Researcher: The target is a monooxygenase from Actinomycetes: MSAAESAMSSGESVGPVLHATPFARTVISAIRDENEQVVVQDEGAYLRVLAPRICRLSRAGLEAATGVAVRFPGELEVVMSSFTGIMQLTEDDAVWRLAGEPS

The starting design is a 79-residue minibinder: MEKEGVRIEMEPVGAYIGQDGEVIFIVYVLLRDLKTGKEEELYHLIPIPFEELPNWRRIFREHLEDARLFHINDYIRRR

In silico complex, binder last:
Amino acid sequence: MSAAESAMSSGESVGPVLHATPFARTVISAIRDENEQVVVQDEGAYLRVLAPRICRLSRAGLEAATGVAVRFPGELEVVMSSFTGIMQLTEDDAVWRLAGEPS
Amino acid sequence: MEKEGVRIEMEPVGAYIGQDGEVIFIVYVLLRDLKTGKEEELYHLIPIPFEELPNWRRIFREHLEDARLFHINDYIRRR
Repeated sequence: MSAAESAMSSGESVGPVLHATPFARTVISAIRDENEQVVVQDEGAYLRVLAPRICRLSRAGLEAATGVAVRFPGELEVVMSSFTGIMQLTEDDAVWRLAGEPS
Repeated sequence: MEKEGVRIEMEPVGAYIGQDGEVIFIVYVLLRDLKTGKEEELYHLIPIPFEELPNWRRIFREHLEDARLFHINDYIRRR
């Protein structure tokens, strides 16, 4: 059982749920590059992304994964249907963190 | 709503304007397993595009009911 799966069992996993589009899979690739312990649950129409206690996605990381400029956070907002944790969005970063965790 | 020993509660808690001008409603979701008392919390997003604002009440209600069914069924499957 991975750390993310254990955190999920204890209610300590955080992250976005994304519509299952090609862009969302690129978002997931960028998330995997920026976070060490990511579990992706494929629900068919949706992809549930979970990391233990904190999940980070940067515009720069996403642009590296796509190979082109990304309208951020707008394009993320289009594919994200829900999320677990506390979300902070800026022009440069999206962060999901467990409630009470330091920034 | 309750189904198979799970209760779901949903409450709109805010909204913001997305980068593309849509109104994005934020809905707090609480799922509770009535046997174990275990709870799961999440936030669901309901975007209303600018051109659909005149019909926002109907669109919001429809999305909310779809989200309710999705989350309770997903929780039951995962637990």

How does it sit on the target?

Modeller: The binder's fourth strand pairs with a target strand, through backbone hydrogen bonds from Tyr43 to target Phe83 and from Leu45 to target Ser81. The binder's helix rests Phe70 on target Tyr46, while its Asp74 and Arg77 form salt bridges with target Arg48 and Glu43, respectively. A binder loop carrying Gln19 and Asp20 meets the target stretch from Arg71 to Glu77. All structures and binding outcomes here are computational estimates, and none has been measured.

Researcher: The first round substitutes Asp20→Leu in that binder loop. What happens?

Modeller: Predicted binding is essentially unchanged. Aspartate's salt bridge to target Arg71 gives way to leucine contacts with Arg71, Gly74 and Glu75, and binder Gln19 moves a backbone hydrogen bond from target Glu77 to Arg71. The gains and losses may cancel. The starting sequence remains the working design.

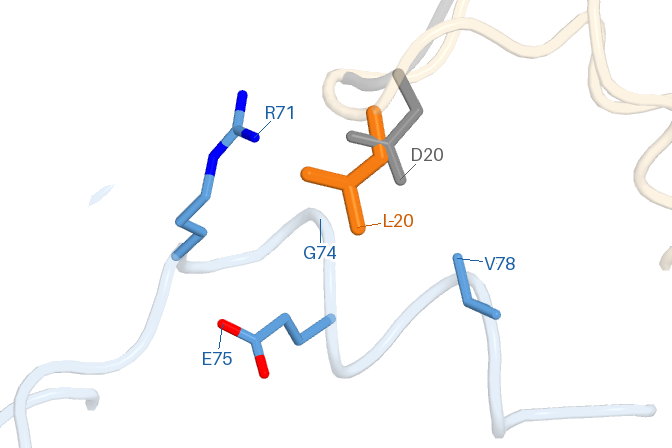
Asp20→Leu, with the old side chain gray, the new one orange, and target Arg71, Gly74, Glu75 and Val78 blue. Each close-up shows one of several predicted models, with close polar atoms joined by dashes; some don't hold up in repeat predictions, and the text doesn't count them.

Researcher: What about Gly37→Glu, in the binder's fourth strand?

Modeller: It is predicted to impair binding severely. Glycine has no consistent target contact, yet with glutamate the binder cannot be placed reliably. The contacts don't explain this, though the fold may need a backbone shape that glycine adopts easily. Gly37 stays.

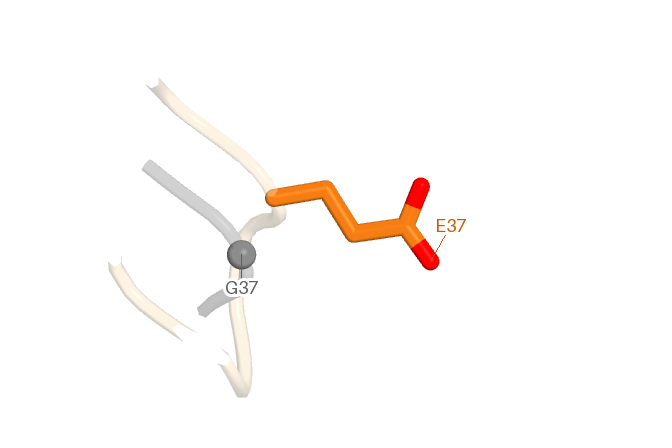
Gly37→Glu, with no target residue near enough to draw.

Researcher: And Tyr16→Lys, in the second strand?

Modeller: The calculation shows no clear preference. Tyrosine only grazes target Glu77 and Leu89, whereas lysine forms a salt bridge with Glu77. Binder Gln19 loses its backbone hydrogen bond to that same glutamate, which may offset the new charge pair. The working design keeps Tyr16.

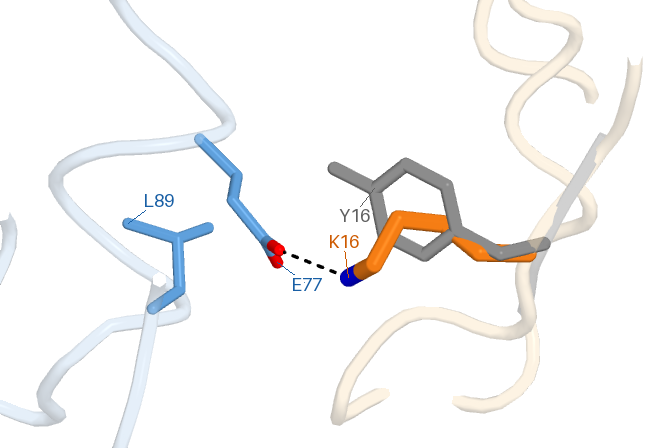
Tyr16→Lys beside target Glu77 and Leu89.

Researcher: How does His71→Asn fare in the binder's helix?

Modeller: It is expected to reduce affinity and is dropped. Histidine lightly brushes target Ser82, while asparagine has no lasting target contact. Binder Tyr16 gains contact with target Glu77, evidently without compensating. Losing so faint a touch is at best a partial explanation.

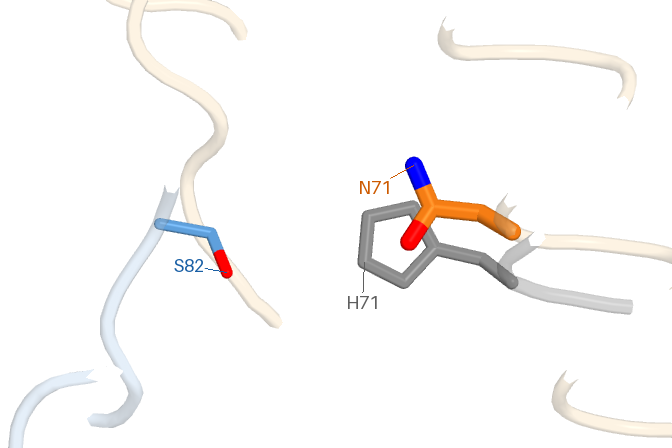
His71→Asn near target Ser82.

Researcher: What does Ile24→Tyr do in the third strand?

Modeller: This substitution is predicted to improve binding. Isoleucine makes no sustained contact, but the longer tyrosine lies against target Glu77, as binder Tyr16 now does too. Binder Glu22 is no longer close to Glu77, and binder His44 loses contact with target Ser82. Better packing and less charge repulsion around Glu77 plausibly supply the gain. Tyr24 enters the working design.

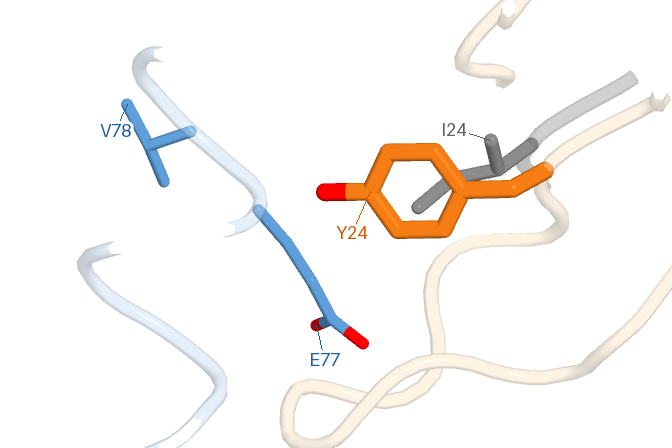
Ile24→Tyr beside target Glu77 and Val78.

Researcher: Next is Tyr43→Val, in the pairing strand.

Modeller: The calculation strongly disfavors it. Tyrosine both bonds to the backbone of target Phe83 and leans against that residue; with valine, no dependable bound arrangement emerges. Valine generally suits strands, so the trouble may be the loss of the broad aromatic side chain. Tyr43 is retained.

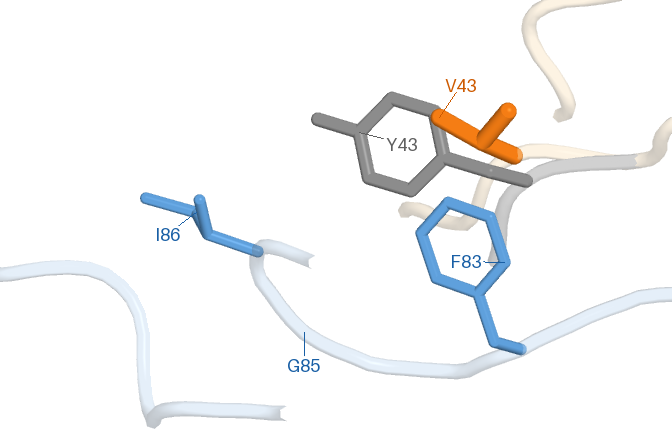
Tyr43→Val with target Phe83, Gly85 and Ile86.

Researcher: And Leu45→Ile, further along that strand?

Modeller: Expected affinity stays about level. Isoleucine preserves leucine's contacts with target Met80 and Phe83 and the backbone bond to Ser81, and adds packing against Ser81 and Ser82. An equally large hydrophobic side chain seems to do the same job, and the extra contacts bring no evident benefit. Leu45 stays.

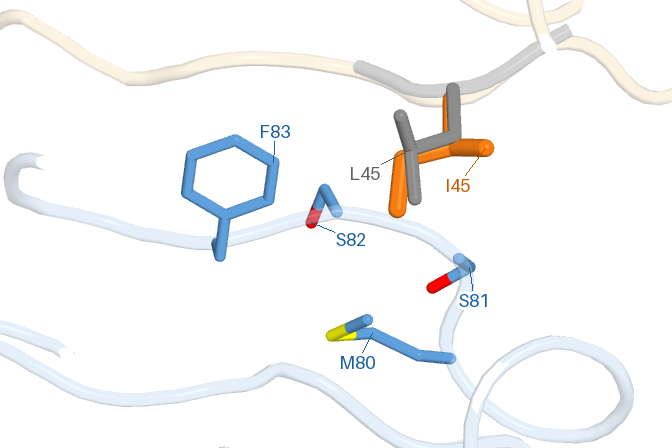
Leu45→Ile against target Met80, Ser81, Ser82 and Phe83.

Researcher: What follows from Arg78→Tyr, at the end of the helix?

Modeller: It is predicted to impair binding greatly and is set aside. Arginine touches target Glu43 while lying near the like-charged Arg48. Removing that repulsion might look helpful, but the tyrosine variant has no trustworthy placement. Perhaps a flexible, positive side chain suits the area around Glu43 better than a rigid ring.

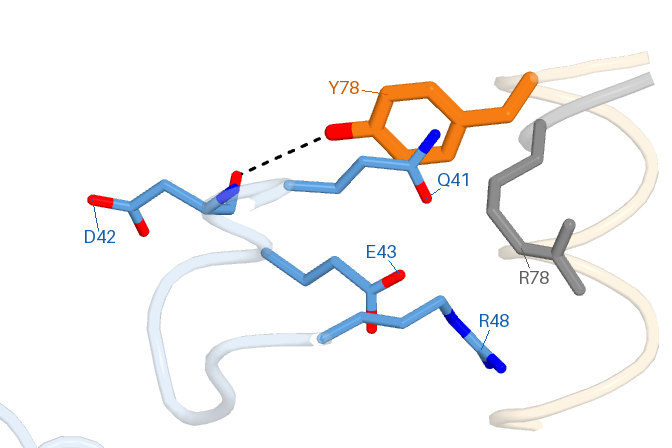
Arg78→Tyr near target Gln41, Asp42, Glu43 and Arg48.

Researcher: Back in the pairing strand, what about Leu45→Val?

Modeller: Valine is expected to reduce affinity. It keeps the backbone bond to target Ser81 and touches Ser81 and Phe83, but loses leucine's contact with Met80. Being a carbon smaller, it probably underfills this hydrophobic patch. The working design is unchanged.

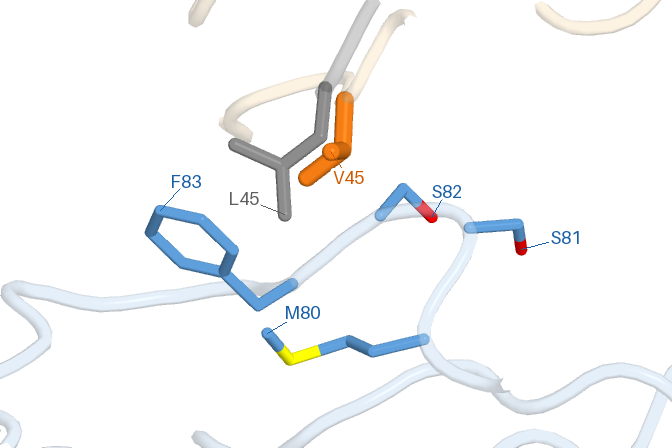
Leu45→Val against target Met80, Ser81, Ser82 and Phe83.

Researcher: And Leu45→Ser?

Modeller: Serine is heavily disfavored by the calculation, and the binder's position becomes uncertain. A small polar side chain presumably cannot cover target Met80 and Phe83 as leucine does, and backbone pairing may be insufficient without that cover. Leucine remains.

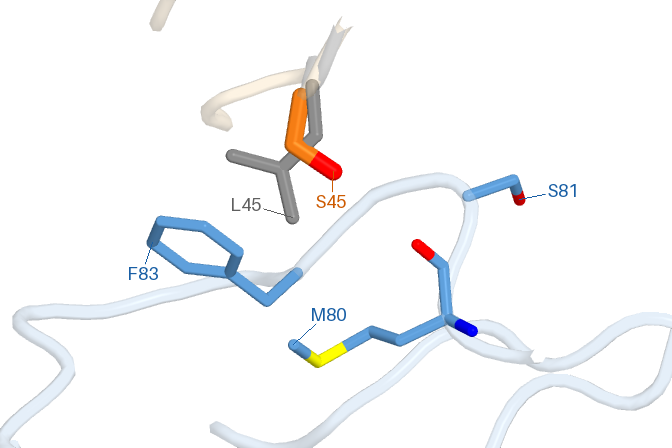
Leu45→Ser with target Met80, Ser81 and Phe83.

Researcher: The next round makes Gln19→Trp in the binder loop. How does it compare?

Modeller: It is expected to enhance affinity. Glutamine hydrogen-bonds to the backbone of target Phe72 and Gly74. Tryptophan gives up those bonds, keeps the backbone bond to Glu77, and spreads across target Pro73, Glu77, Leu89 and Thr90. Burying this wider, partly nonpolar surface likely accounts for the gain.

Its neighbors adjust as well. Binder Tyr16 loses its packing against target Glu77, while binder Asp20 now touches Gly74 and makes a backbone bond to Glu77, with the negative charges close together. Trp19 is carried forward with Tyr24.

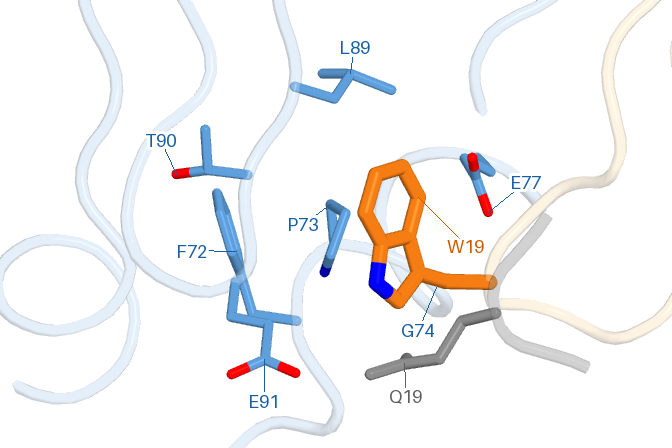
Gln19→Trp among target Phe72, Pro73, Gly74, Glu77, Leu89, Thr90 and Glu91.

Researcher: What happens with Trp19→Asp?

Modeller: That is predicted to impair binding. Aspartate gains a salt bridge to target Arg71 and hydrogen bonds with Arg71 and Gly74, and still touches Pro73. However, contact with Leu89 and Thr90 disappears, as does binder Asp20's backbone bond to Glu77. The polar links apparently cannot replace the large ring, so Trp19 stays.

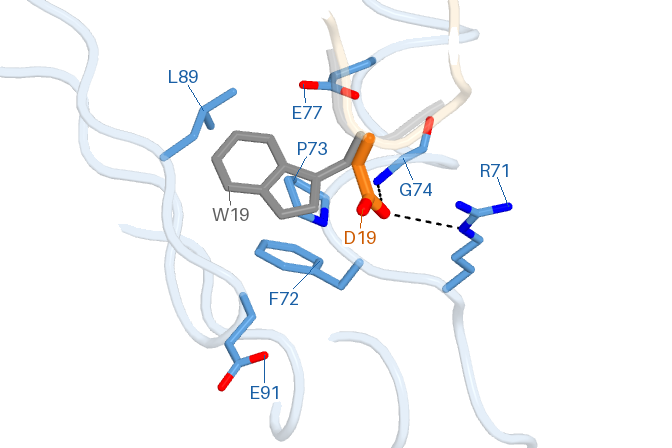
Trp19→Asp among target Arg71, Pro73, Gly74, Glu77 and Leu89.

Researcher: Asp20→Leu comes up again, now alongside Trp19 and Tyr24. What is the result?

Modeller: This time the calculation favors it, and Leu20 joins the working design. Here aspartate touches target Gly74 and Val78 and makes a backbone bond to Glu77, but sits near that residue's negative charge. Leucine removes the repulsion and rests against Arg71 and Gly74. Binder Tyr16 regains packing against Glu77 as Trp19 loses it.

In the first round, this substitution cost a salt bridge, whereas now it relieves a like-charge pairing. That difference probably explains why the outcome depends on the surrounding sequence.

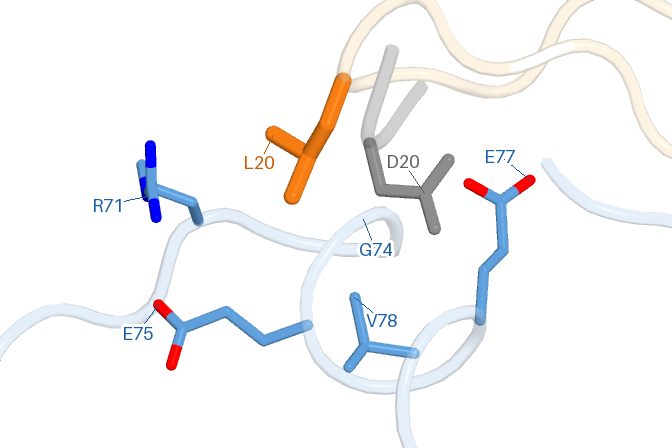
Asp20→Leu with target Arg71, Gly74, Glu75, Glu77 and Val78.

Researcher: How about Tyr24→Asp, in the third strand?

Modeller: It is expected to reduce affinity sharply. A ring lying against target Glu77 becomes a negative charge beside it. The binder shifts, its Tyr16 loses Glu77, and its Trp19 loses target Leu89 and Thr90. Repulsion together with lost packing may unsettle this whole region. Tyr24 is kept.

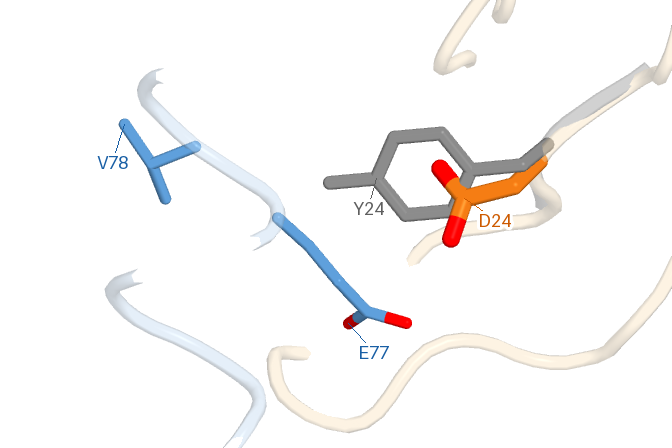
Tyr24→Asp beside target Glu77 and Val78.

Researcher: And Tyr43→Leu, in the pairing strand?

Modeller: Leucine is disfavored by the calculation and is not adopted. It retains both the backbone bond and the packing with target Phe83. Elsewhere, binder Leu45 loses target Met80, although Trp19 gains contact with Glu77. Tyrosine may help seat the strand so that Leu45 reaches its full patch.

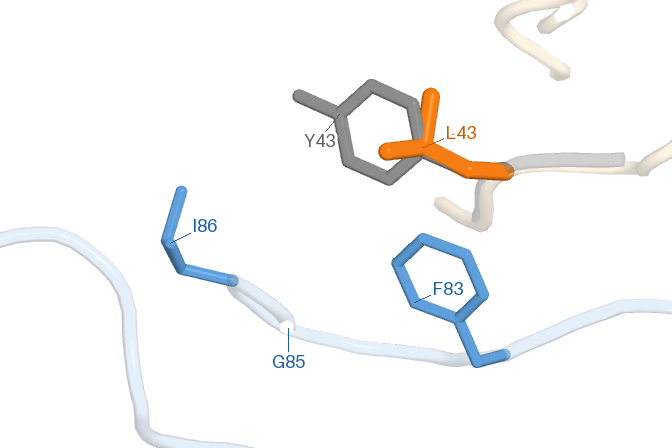
Tyr43→Leu with target Phe83, Gly85 and Ile86.

Researcher: What does Trp19→Glu do in the loop?

Modeller: It is predicted to impair binding. Glutamate touches target Gly74 and hydrogen-bonds to its backbone, but forfeits tryptophan's contacts with Pro73, Leu89 and Thr90 and the backbone bond to Glu77. As with aspartate, a polar link seems a poor exchange for broad coverage. Tryptophan remains.

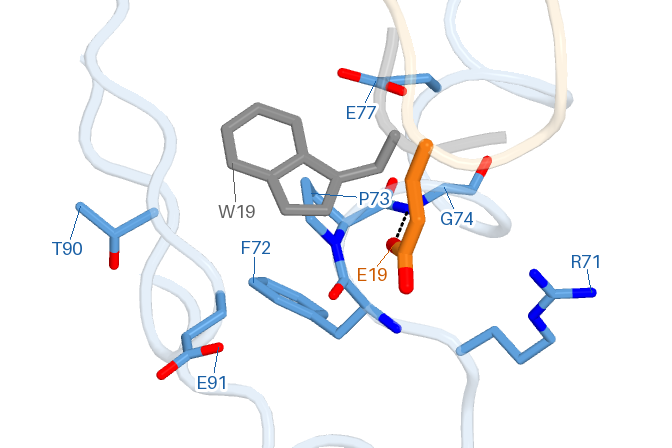
Trp19→Glu among target Arg71, Pro73, Gly74, Glu77 and Thr90.

Researcher: His71→Asn returns, on the current working design. How does it fare?

Modeller: Here it is expected to reduce affinity greatly, so His71 stays. Histidine only skims target Ser82, and asparagine skims Val17 and Ser82. Binder Trp19 even gains contact with target Glu77, and binder Glu40 gains a salt bridge to target Arg48. These contacts leave the decline unexplained.

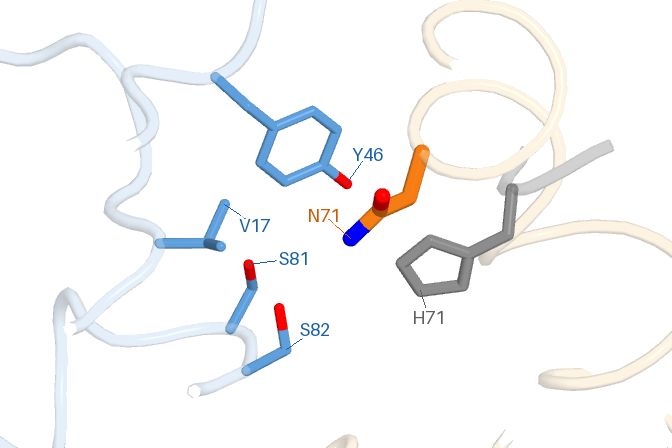
His71→Asn, with the old binder laid onto the new pose, near target Val17, Tyr46, Ser81 and Ser82.

Researcher: And Arg77→His, in the same helix?

Modeller: Predicted binding hardly changes. Arginine's salt bridge with target Glu43 is lost, and histidine makes no persistent contact in its place, suggesting that the bridge contributes little. The working design keeps Arg77.

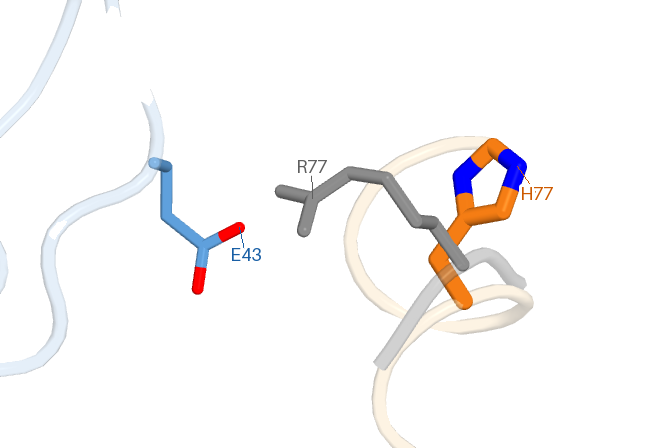
Arg77→His near target Glu43.

Researcher: Which design is best overall?

Modeller: The one carrying Gln19→Trp, Asp20→Leu and Ile24→Tyr: MEKEGVRIEMEPVGAYIGWLGEVYFIVYVLLRDLKTGKEEELYHLIPIPFEELPNWRRIFREHLEDARLFHINDYIRRR

It is predicted to bind far better than the starting design, and its interface is modelled with confidence.

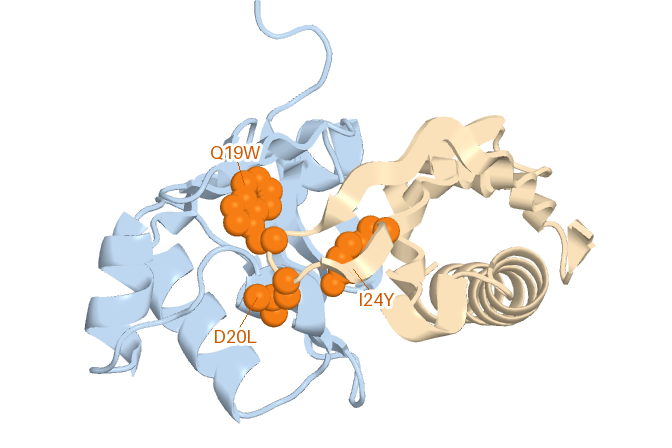
The whole final complex, with the target pale blue, the binder pale orange, and side chains that differ from the start as orange spheres.

Researcher: What does this target want from a binder?

Modeller: The predictions favor a strand paired with target Ser81 and Phe83, with tyrosine at binder position 43 and leucine or isoleucine at 45 to reach target Met80. Around target Glu77 they favor large, uncharged side chains: tyrosine at 24 against Glu77 itself, tryptophan at 19 over target Pro73, Leu89 and Thr90, and, with those present, leucine at 20 against target Arg71 and Gly74. The binder's helix keeps Phe70 on target Tyr46 and Asp74 paired with target Arg48, though no substitution tests either.

The predictions disfavor acidic residues at binder positions 19 and 24, valine or leucine at 43, and smaller or polar side chains at 45. They also favor keeping Gly37, His71 and Arg78 over the replacements tried, for reasons the contacts leave unclear. Adding a salt bridge brings no predicted gain in these rounds, while each improvement comes with a larger or more hydrophobic side chain near target Glu77.